# Mutating an antibody Fv against a DUF35 protein

The target is a DUF35 domain-containing protein from Candidatus Thorarchaeota, possibly just one domain of it.

Target sequence: MPGQTITSSKCNRCKRVIVPPRETCPYCGKSAGLMETLELPPRGVIQSHTTLRMPPEGFKAPLSMALVELEQGALILCLGSEQSSLPINIGDTVDIELDSQERFCFRVVS

Its site combines strand residues, including K15, R16, Q47, E69 and L75, with loop residues such as R13, C14, Y27 and Q72.

Starting Fv: VH: EVKLVESGPELKKPGETVKISCKASGFTSTYDDMNWVKQAPGKGLKWMGWIDIGTGETTYADDFKGRFAFSLETSASTAYLQINNLKNEDTATYFCARGKDGSLILEYWGQGTTLTVSS VL: DIVMTQAPATLSVTPGDRVSLSCRASQSLRIFLYWYQQKSHESPRLLLKYGSTLMSGIPSRFSGSGSGSDFTLTINSVEPEDVGMYYCQNDRSLPWTFGGGTKLEIK

Here is the predicted structure of the unmutated complex.
Amino acid sequence: MPGQTITSSKCNRCKRVIVPPRETCPYCGKSAGLMETLELPPRGVIQSHTTLRMPPEGFKAPLSMALVELEQGALILCLGSEQSSLPINIGDTVDIELDSQERFCFRVVS
Amino acid sequence: EVKLVESGPELKKPGETVKISCKASGFTSTYDDMNWVKQAPGKGLKWMGWIDIGTGETTYADDFKGRFAFSLETSASTAYLQINNLKNEDTATYFCARGKDGSLILEYWGQGTTLTVSS
Amino acid sequence: DIVMTQAPATLSVTPGDRVSLSCRASQSLRIFLYWYQQKSHESPRLLLKYGSTLMSGIPSRFSGSGSGSDFTLTINSVEPEDVGMYYCQNDRSLPWTFGGGTKLEIK
């Protein structure tokens, strides 16, 4: 559903924003300061992508996957929307949604 | 367009104080940090620390605790690097650098301020 | 502190050569490694983020590979304009650190 935010955690020491939210920063370890909850817009920019020709069960071949950078530098791995046949390029802006199994999916916006 | 413009070259004597400015334009968020980076003549780049543009909180690398102070003038979109009790080893070019939209990646750099400390 | 070691210190090459610059970190960076070019009397210019993602406006002859603690910047066919210093940088953990640099010169 467009407009739903993505819940994340921000480390108050290194400022890295992490999805899904975490109680401890995986980059600073146990001595990190507090992790603050942060809601991010469900929109990002493709950093890399690949196509799986033999995807796992539950997916139709071929399956596109992309590393997407959200606001404040958070990185998520997303599945391609089955409804799009457009080329996927690094630098494309995408909207993020959850599928029926609550996995992140991307859709290229113009 | 996004741009960082630093103040001009400085010539100082040991024991003096310098304040270098970095004016930012074309940035729309306060999520970012302003980073300072030192480059001694003929040497590599050394991260000095940052100031959180939204909160004014500072973080200093160990070698830059004490005589170095970061500050902001938010009404002028300007960050400052102050160096007190200048030493000859402070002779360097000082860069401001930052990301955009909360990114930690140092994509945008000022042109550098050359400081010469000479007795 | 994560120590970043770059090799070689200097590369003297002929235009058209394929060159590789090494950056090794004292701890795993995962993907949090960045490459910069600094031409004489200029500020650093970000070439690659996340070890291998080419920044907009950077020529495609530049590429990055590696992950973890060993990273390589490759220039597939060196141009005379590529003369300068090349630095790697980590933002995996504070403090941010740079490598000592590799000087690229044309001969």

HC and LC mark the binder's heavy and light chains, each numbered sequentially; residues without a chain label belong to the target. All structures here are models, and all binding effects are predicted from them rather than measured. Each mutant is built on the incumbent, the best design so far, and compared with it.

## Mutant 1

Does HC L104T/LC Y50F improve, impair or maintain binding?

Prediction: It likely impairs binding severely. HC L104 in CDR-H3 rests against K15 and R16, while LC Y50 in CDR-L2 contacts Q47 and L75 and hydrogen-bonds to E69. Threonine shortens the first side chain and phenylalanine removes the second's hydroxyl. Either could explain why the mutant cannot be placed reliably.

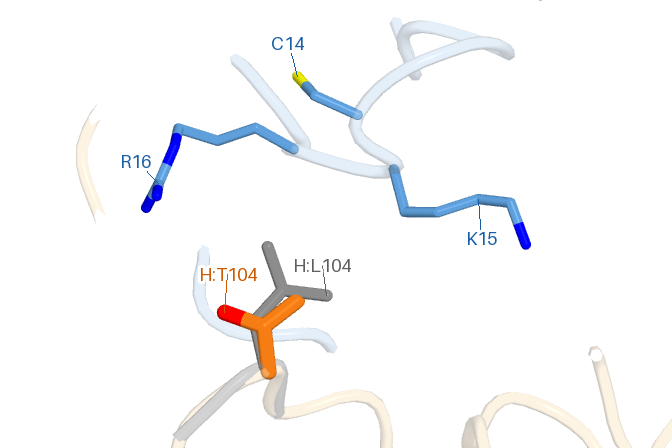
HC L104T near target C14, K15 and R16, overlaid on the incumbent's pose, with the old side chain gray, the new one orange and target residues blue. Each close-up shows one of several predicted models, with close polar atoms joined by dashes; a bond that most other predictions lack is treated as absent in the text.

## Mutant 2

Does HC Y31R/LC S93V help or hurt?

Prediction: It hurts badly. HC Y31 in CDR-H1 lies against Q72, and LC S93 in CDR-L3 only grazes Y27. The pose becomes uncertain, perhaps because arginine replaces a flat ring with a flexible cation, though valine may contribute.

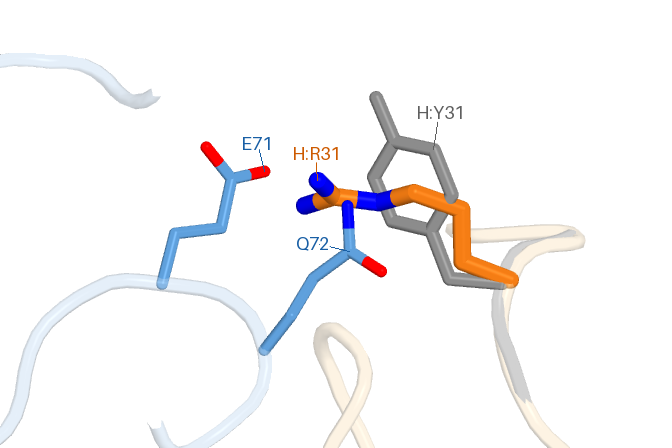
HC Y31R in the incumbent's pose, with target E71 and Q72.

## Mutant 3

Does LC Y50F/L94F raise binding?

Prediction: It doesn't; it lowers it sharply. No dependable pose emerges. The hydroxyl that bonds to E69 is gone again, and a rigid ring may fit poorly where LC L94, in CDR-L3, meets R13 and C14.

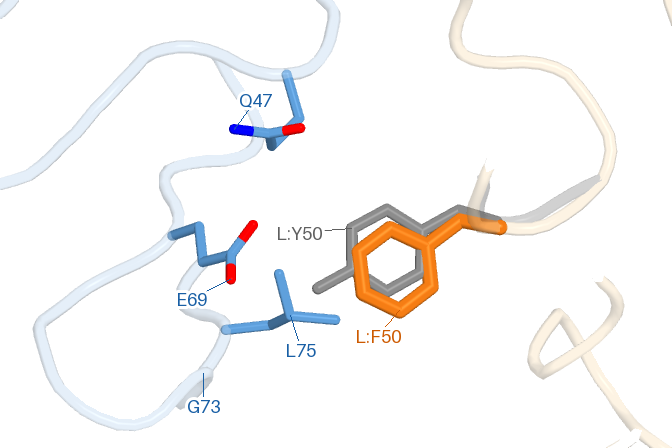
LC Y50F overlaid on the incumbent, beside target Q47, E69, G73 and L75.

## Mutant 4

What is the verdict on HC D33W/LC F32W?

Prediction: Strongly detrimental. HC D33 in CDR-H1 forms a salt bridge with K15, and LC F32 in CDR-L1 nestles among R16, Y27 and L75. Two bulky indoles may crowd these positions, but the model is too uncertain to show new contacts.

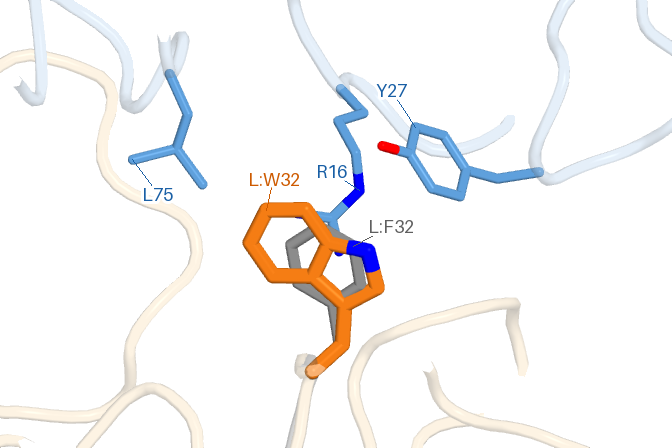
LC F32W in the incumbent's pose, among target R16, Y27 and L75.

## Mutant 5

Is the LC Y50K/R92L version a better binder than the incumbent?

Prediction: No, it is a far poorer one, with an unresolved pose. Lysine could in principle pair with E69, but lacks the ring that covers Q47 and L75. LC R92 in CDR-L3 contacts Y27 and hydrogen-bonds to its backbone, a bond leucine's side chain cannot make.

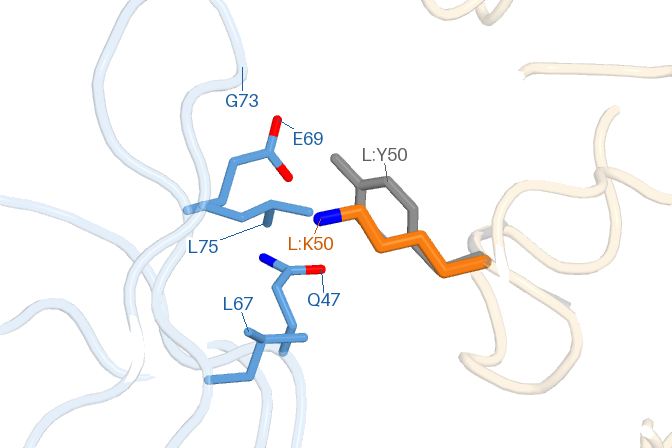
LC Y50K overlaid on the incumbent, with target Q47, L67, E69, G73 and L75.

## Mutant 6

Would you expect LC Y50S/L94M to improve, impair or maintain binding?

Prediction: It likely impairs it greatly. Serine keeps a hydroxyl but is probably too short to reach E69 or L75. Methionine trades the branched contact with R13 and C14 for a flexible chain. The resulting placement is unreliable.

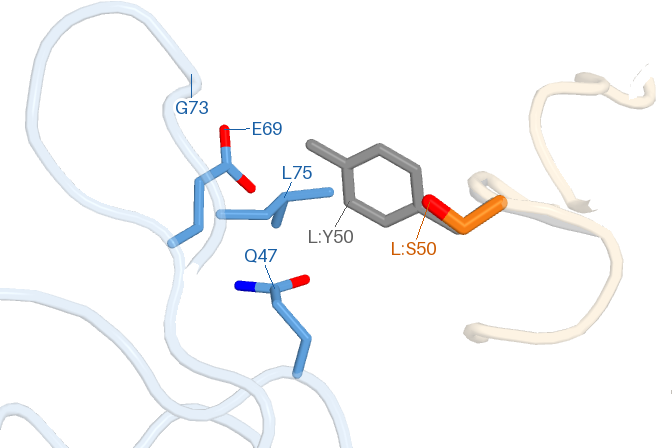
LC Y50S in the incumbent's pose, near target Q47, E69, G73 and L75.

## Mutant 7

Does HC L104M/LC L94V help or hurt?

Prediction: It hurts a great deal. Both positions stay hydrophobic, yet no convincing pose remains. Leucine's particular shape may matter against K15 and R16, against R13 and C14, or in both places.

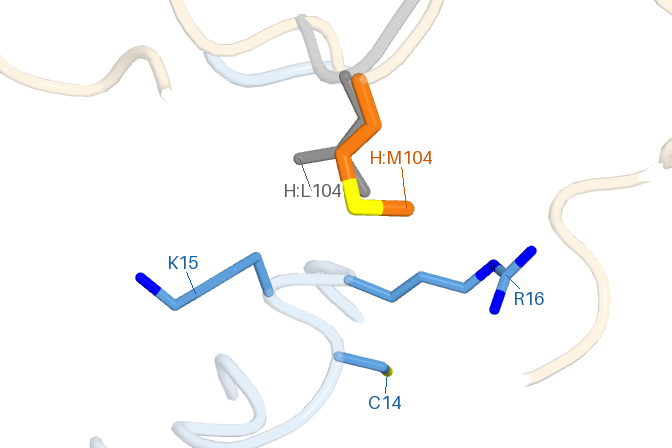
HC L104M with target C14, K15 and R16.

## Mutant 8

Can LC D91Y/L94F raise binding?

Prediction: No, binding falls steeply. LC D91 in CDR-L3 holds R16 through a salt bridge and a backbone hydrogen bond. The mutant has no clear docking position, possibly because two added rings overfill the space beside R13, C14 and R16.

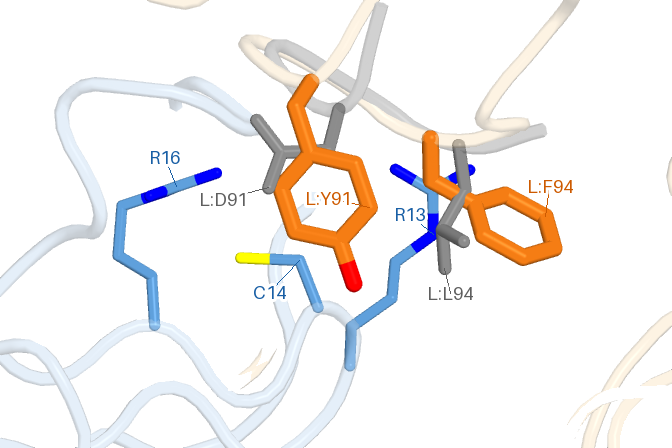
LC D91Y/L94F overlaid on the incumbent, beside target R13, C14 and R16.

## Mutant 9

What is the verdict on HC D101P/LC L94Y?

Prediction: Highly detrimental. HC D101 in CDR-H3 makes a backbone-to-backbone hydrogen bond with Q72. Proline restricts the backbone and lacks an amide hydrogen, so it could disturb that arrangement, while tyrosine adds bulk near R13 and C14. With the pose in doubt, neither can be singled out.

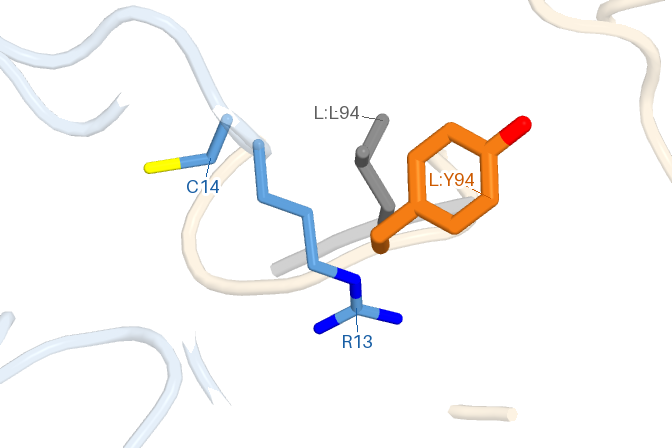
LC L94Y in the incumbent's pose, with target R13 and C14.

## Mutant 10

Does the HC S103V/L104S version bind better than the incumbent?

Prediction: No, it binds far worse and cannot be positioned with confidence. HC S103 in CDR-H3 only brushes E69, and valine adds branching there. Serine next door gives up most of the nonpolar surface that meets K15 and R16, a plausible cost.

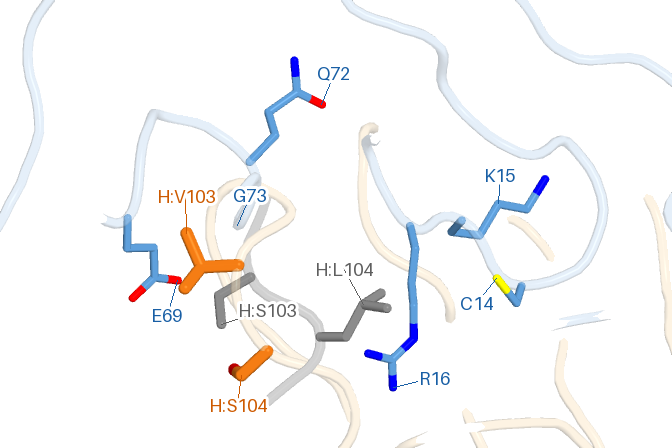
HC S103V/L104S with target C14, K15, R16, E69, Q72 and G73.

## Mutant 11

Is HC L104Q/LC L94Y likely to improve, impair or maintain binding?

Prediction: It likely impairs it severely, leaving no trustworthy pose. Glutamine's amide may suit the hydrocarbon stems of K15 and R16 less well than leucine does. Tyrosine again places a ring by R13 and C14, so the cause remains ambiguous.

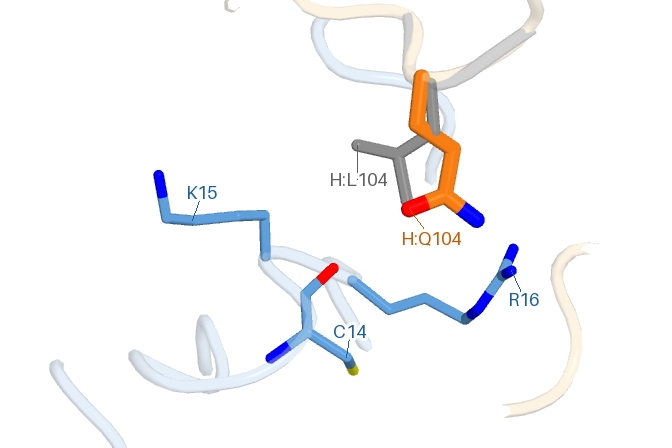
HC L104Q overlaid on the incumbent, near target C14, K15 and R16.

## Mutant 12

Does HC D52S/LC F32Y help or hurt?

Prediction: It hurts heavily. Serine cannot keep the salt bridge from HC D52, in CDR-H2, to K15. Tyrosine adds a hydroxyl among R16, Y27 and L75, where room may be scarce. The docking is again uncertain.

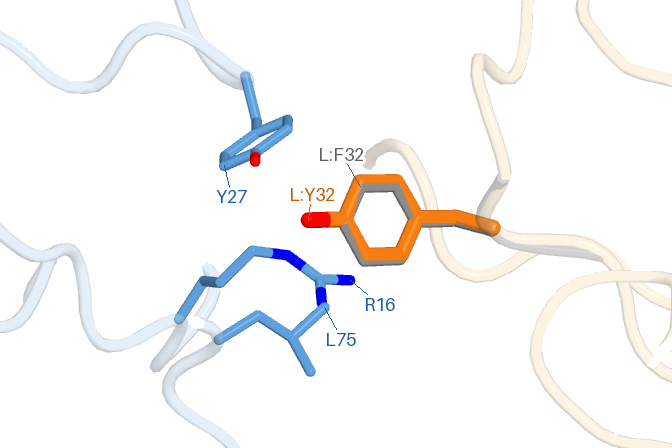
LC F32Y in the incumbent's pose, with target R16, Y27 and L75.

## Mutant 13

Does HC G56R/D101N raise binding?

Prediction: It does. HC position 56 in CDR-H2 has no stable target contact as either glycine or arginine. HC N101 retains the backbone bond to Q72, which evidently needs no acidic side chain. These contacts do not explain the gain. Both mutations pass into the new incumbent.

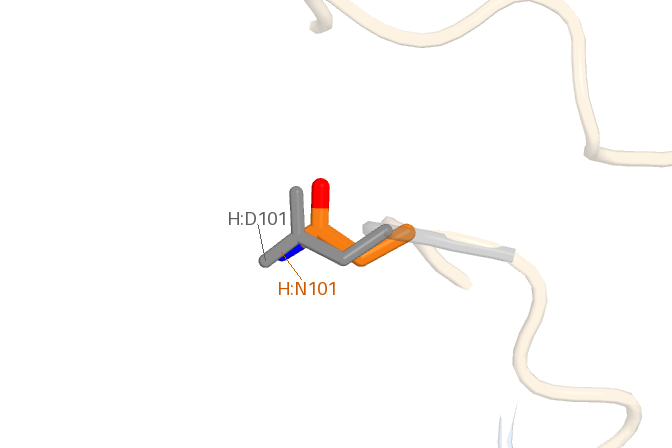
HC D101N, with no target residue close enough to be drawn.

## Mutant 14

What is the verdict on LC F32W/Y50Q?

Prediction: Very detrimental, with no settled pose. Tryptophan enlarges the ring among R16, Y27 and L75. Glutamine can donate hydrogen bonds, but probably cannot replace a tyrosine that both bonds to E69 and lies against Q47, E69 and L75.

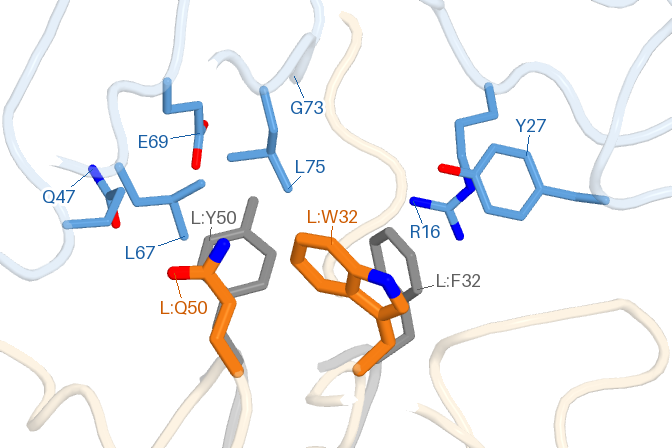
LC F32W/Y50Q overlaid on the incumbent, with target R16, Y27, Q47, L67, E69, G73 and L75.

## Mutant 15

Is the HC D33V/S103G version a better binder than the incumbent?

Prediction: Yes, it is the better binder. HC V33 gives up the salt bridge and only skims K15, but HC E57 now pairs with that lysine, which may compensate. HC G103 lightly touches Q72 and G73, whereas the incumbent's serine has no lasting contact. A smaller residue may let the loop settle closer. Both mutations are carried forward, their separate effects unknown.

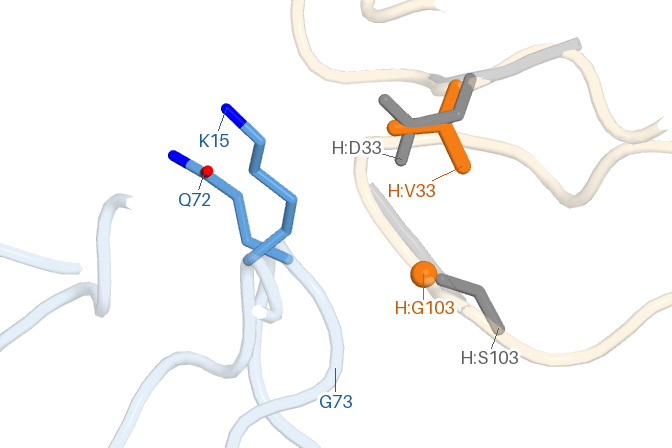
HC D33V/S103G with target K15, Q72 and G73.

## Mutant 16

Should HC D52S/LC L94V improve, impair or maintain binding?

Prediction: It likely impairs it. HC D52 both lies against K15 and forms a salt bridge with it, and serine loses both contacts. LC V94 still meets C14 but no longer reaches R13. The lost charge pair is a plausible cause, though it is not tested alone. The incumbent stands.

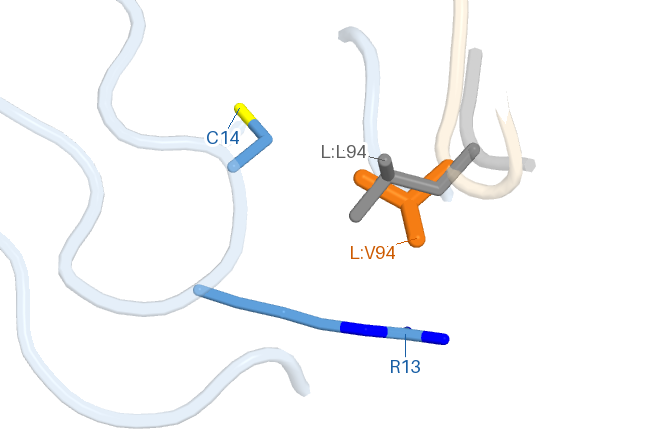
LC L94V beside target R13 and C14.

## Mutant 17

Does LC R30E/D91G help or hurt?

Prediction: It helps. LC E30 in CDR-L1 just reaches Y27, where arginine has no persistent contact. LC G91 loses the salt bridge to R16 but keeps the backbone bond. LC R92 gains its own backbone bond to R16, and LC S93 gains a bond to the backbone of Y27, while LC L94 lets go of R13. Glycine may allow CDR-L3 to reseat, although the gain belongs to the pair. Both mutations are kept.

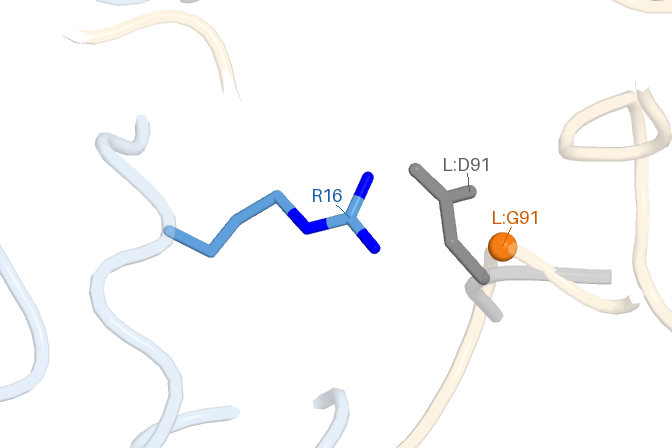
LC D91G with target R16.

## What the target wants

The best design is mutant 17, carrying HC D33V/G56R/D101N/S103G and LC R30E/D91G. It has a confidently modelled interface and is predicted to bind far better than the start.

Final Fv: VH: EVKLVESGPELKKPGETVKISCKASGFTSTYDVMNWVKQAPGKGLKWMGWIDIGTRETTYADDFKGRFAFSLETSASTAYLQINNLKNEDTATYFCARGKNGGLILEYWGQGTTLTVSS VL: DIVMTQAPATLSVTPGDRVSLSCRASQSLEIFLYWYQQKSHESPRLLLKYGSTLMSGIPSRFSGSGSGSDFTLTINSVEPEDVGMYYCQNGRSLPWTFGGGTKLEIK

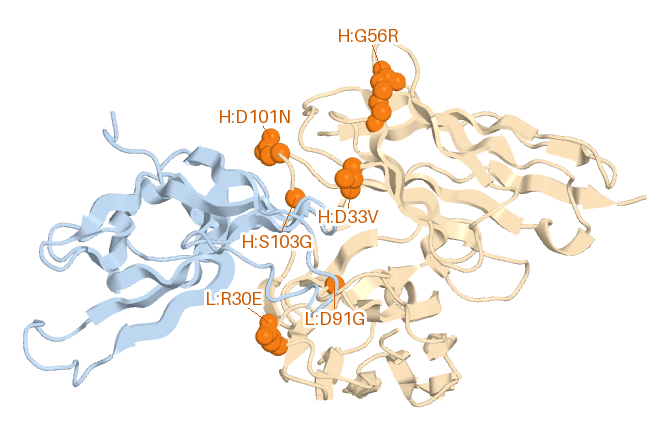
The whole final complex, with the target pale blue, the binder pale orange and side chains that differ from the start as orange spheres.

The predictions favor acidic partners for K15, supplied by HC D52 and E57, with HC W50 covering C14 and K15. They favor leucine at HC 104 against K15 and R16, and at LC 94 against C14. Aromatic rings carry much of the rest: HC Y31 at Q72, LC F32 among R16, Y27 and L75, and LC Y50 over Q47 and L75, its hydroxyl bonded to E69. LC K49 also engages E69 and Q47, and LC T53 bonds to the backbone of Q47.

Backbone hydrogen bonds link HC N101 to Q72, LC G91 and R92 to R16, and LC S93 to Y27. The favored designs have glycine at LC 91 and HC 103, and manage without the aspartates at HC 33, HC 101 and LC 91.

The predictions argue against replacing LC Y50, either leucine or HC D52, enlarging LC F32, putting large rings at HC 33 or LC 91, or placing proline at HC 101. Because every mutation comes paired with another, these warnings about individual positions remain inferences.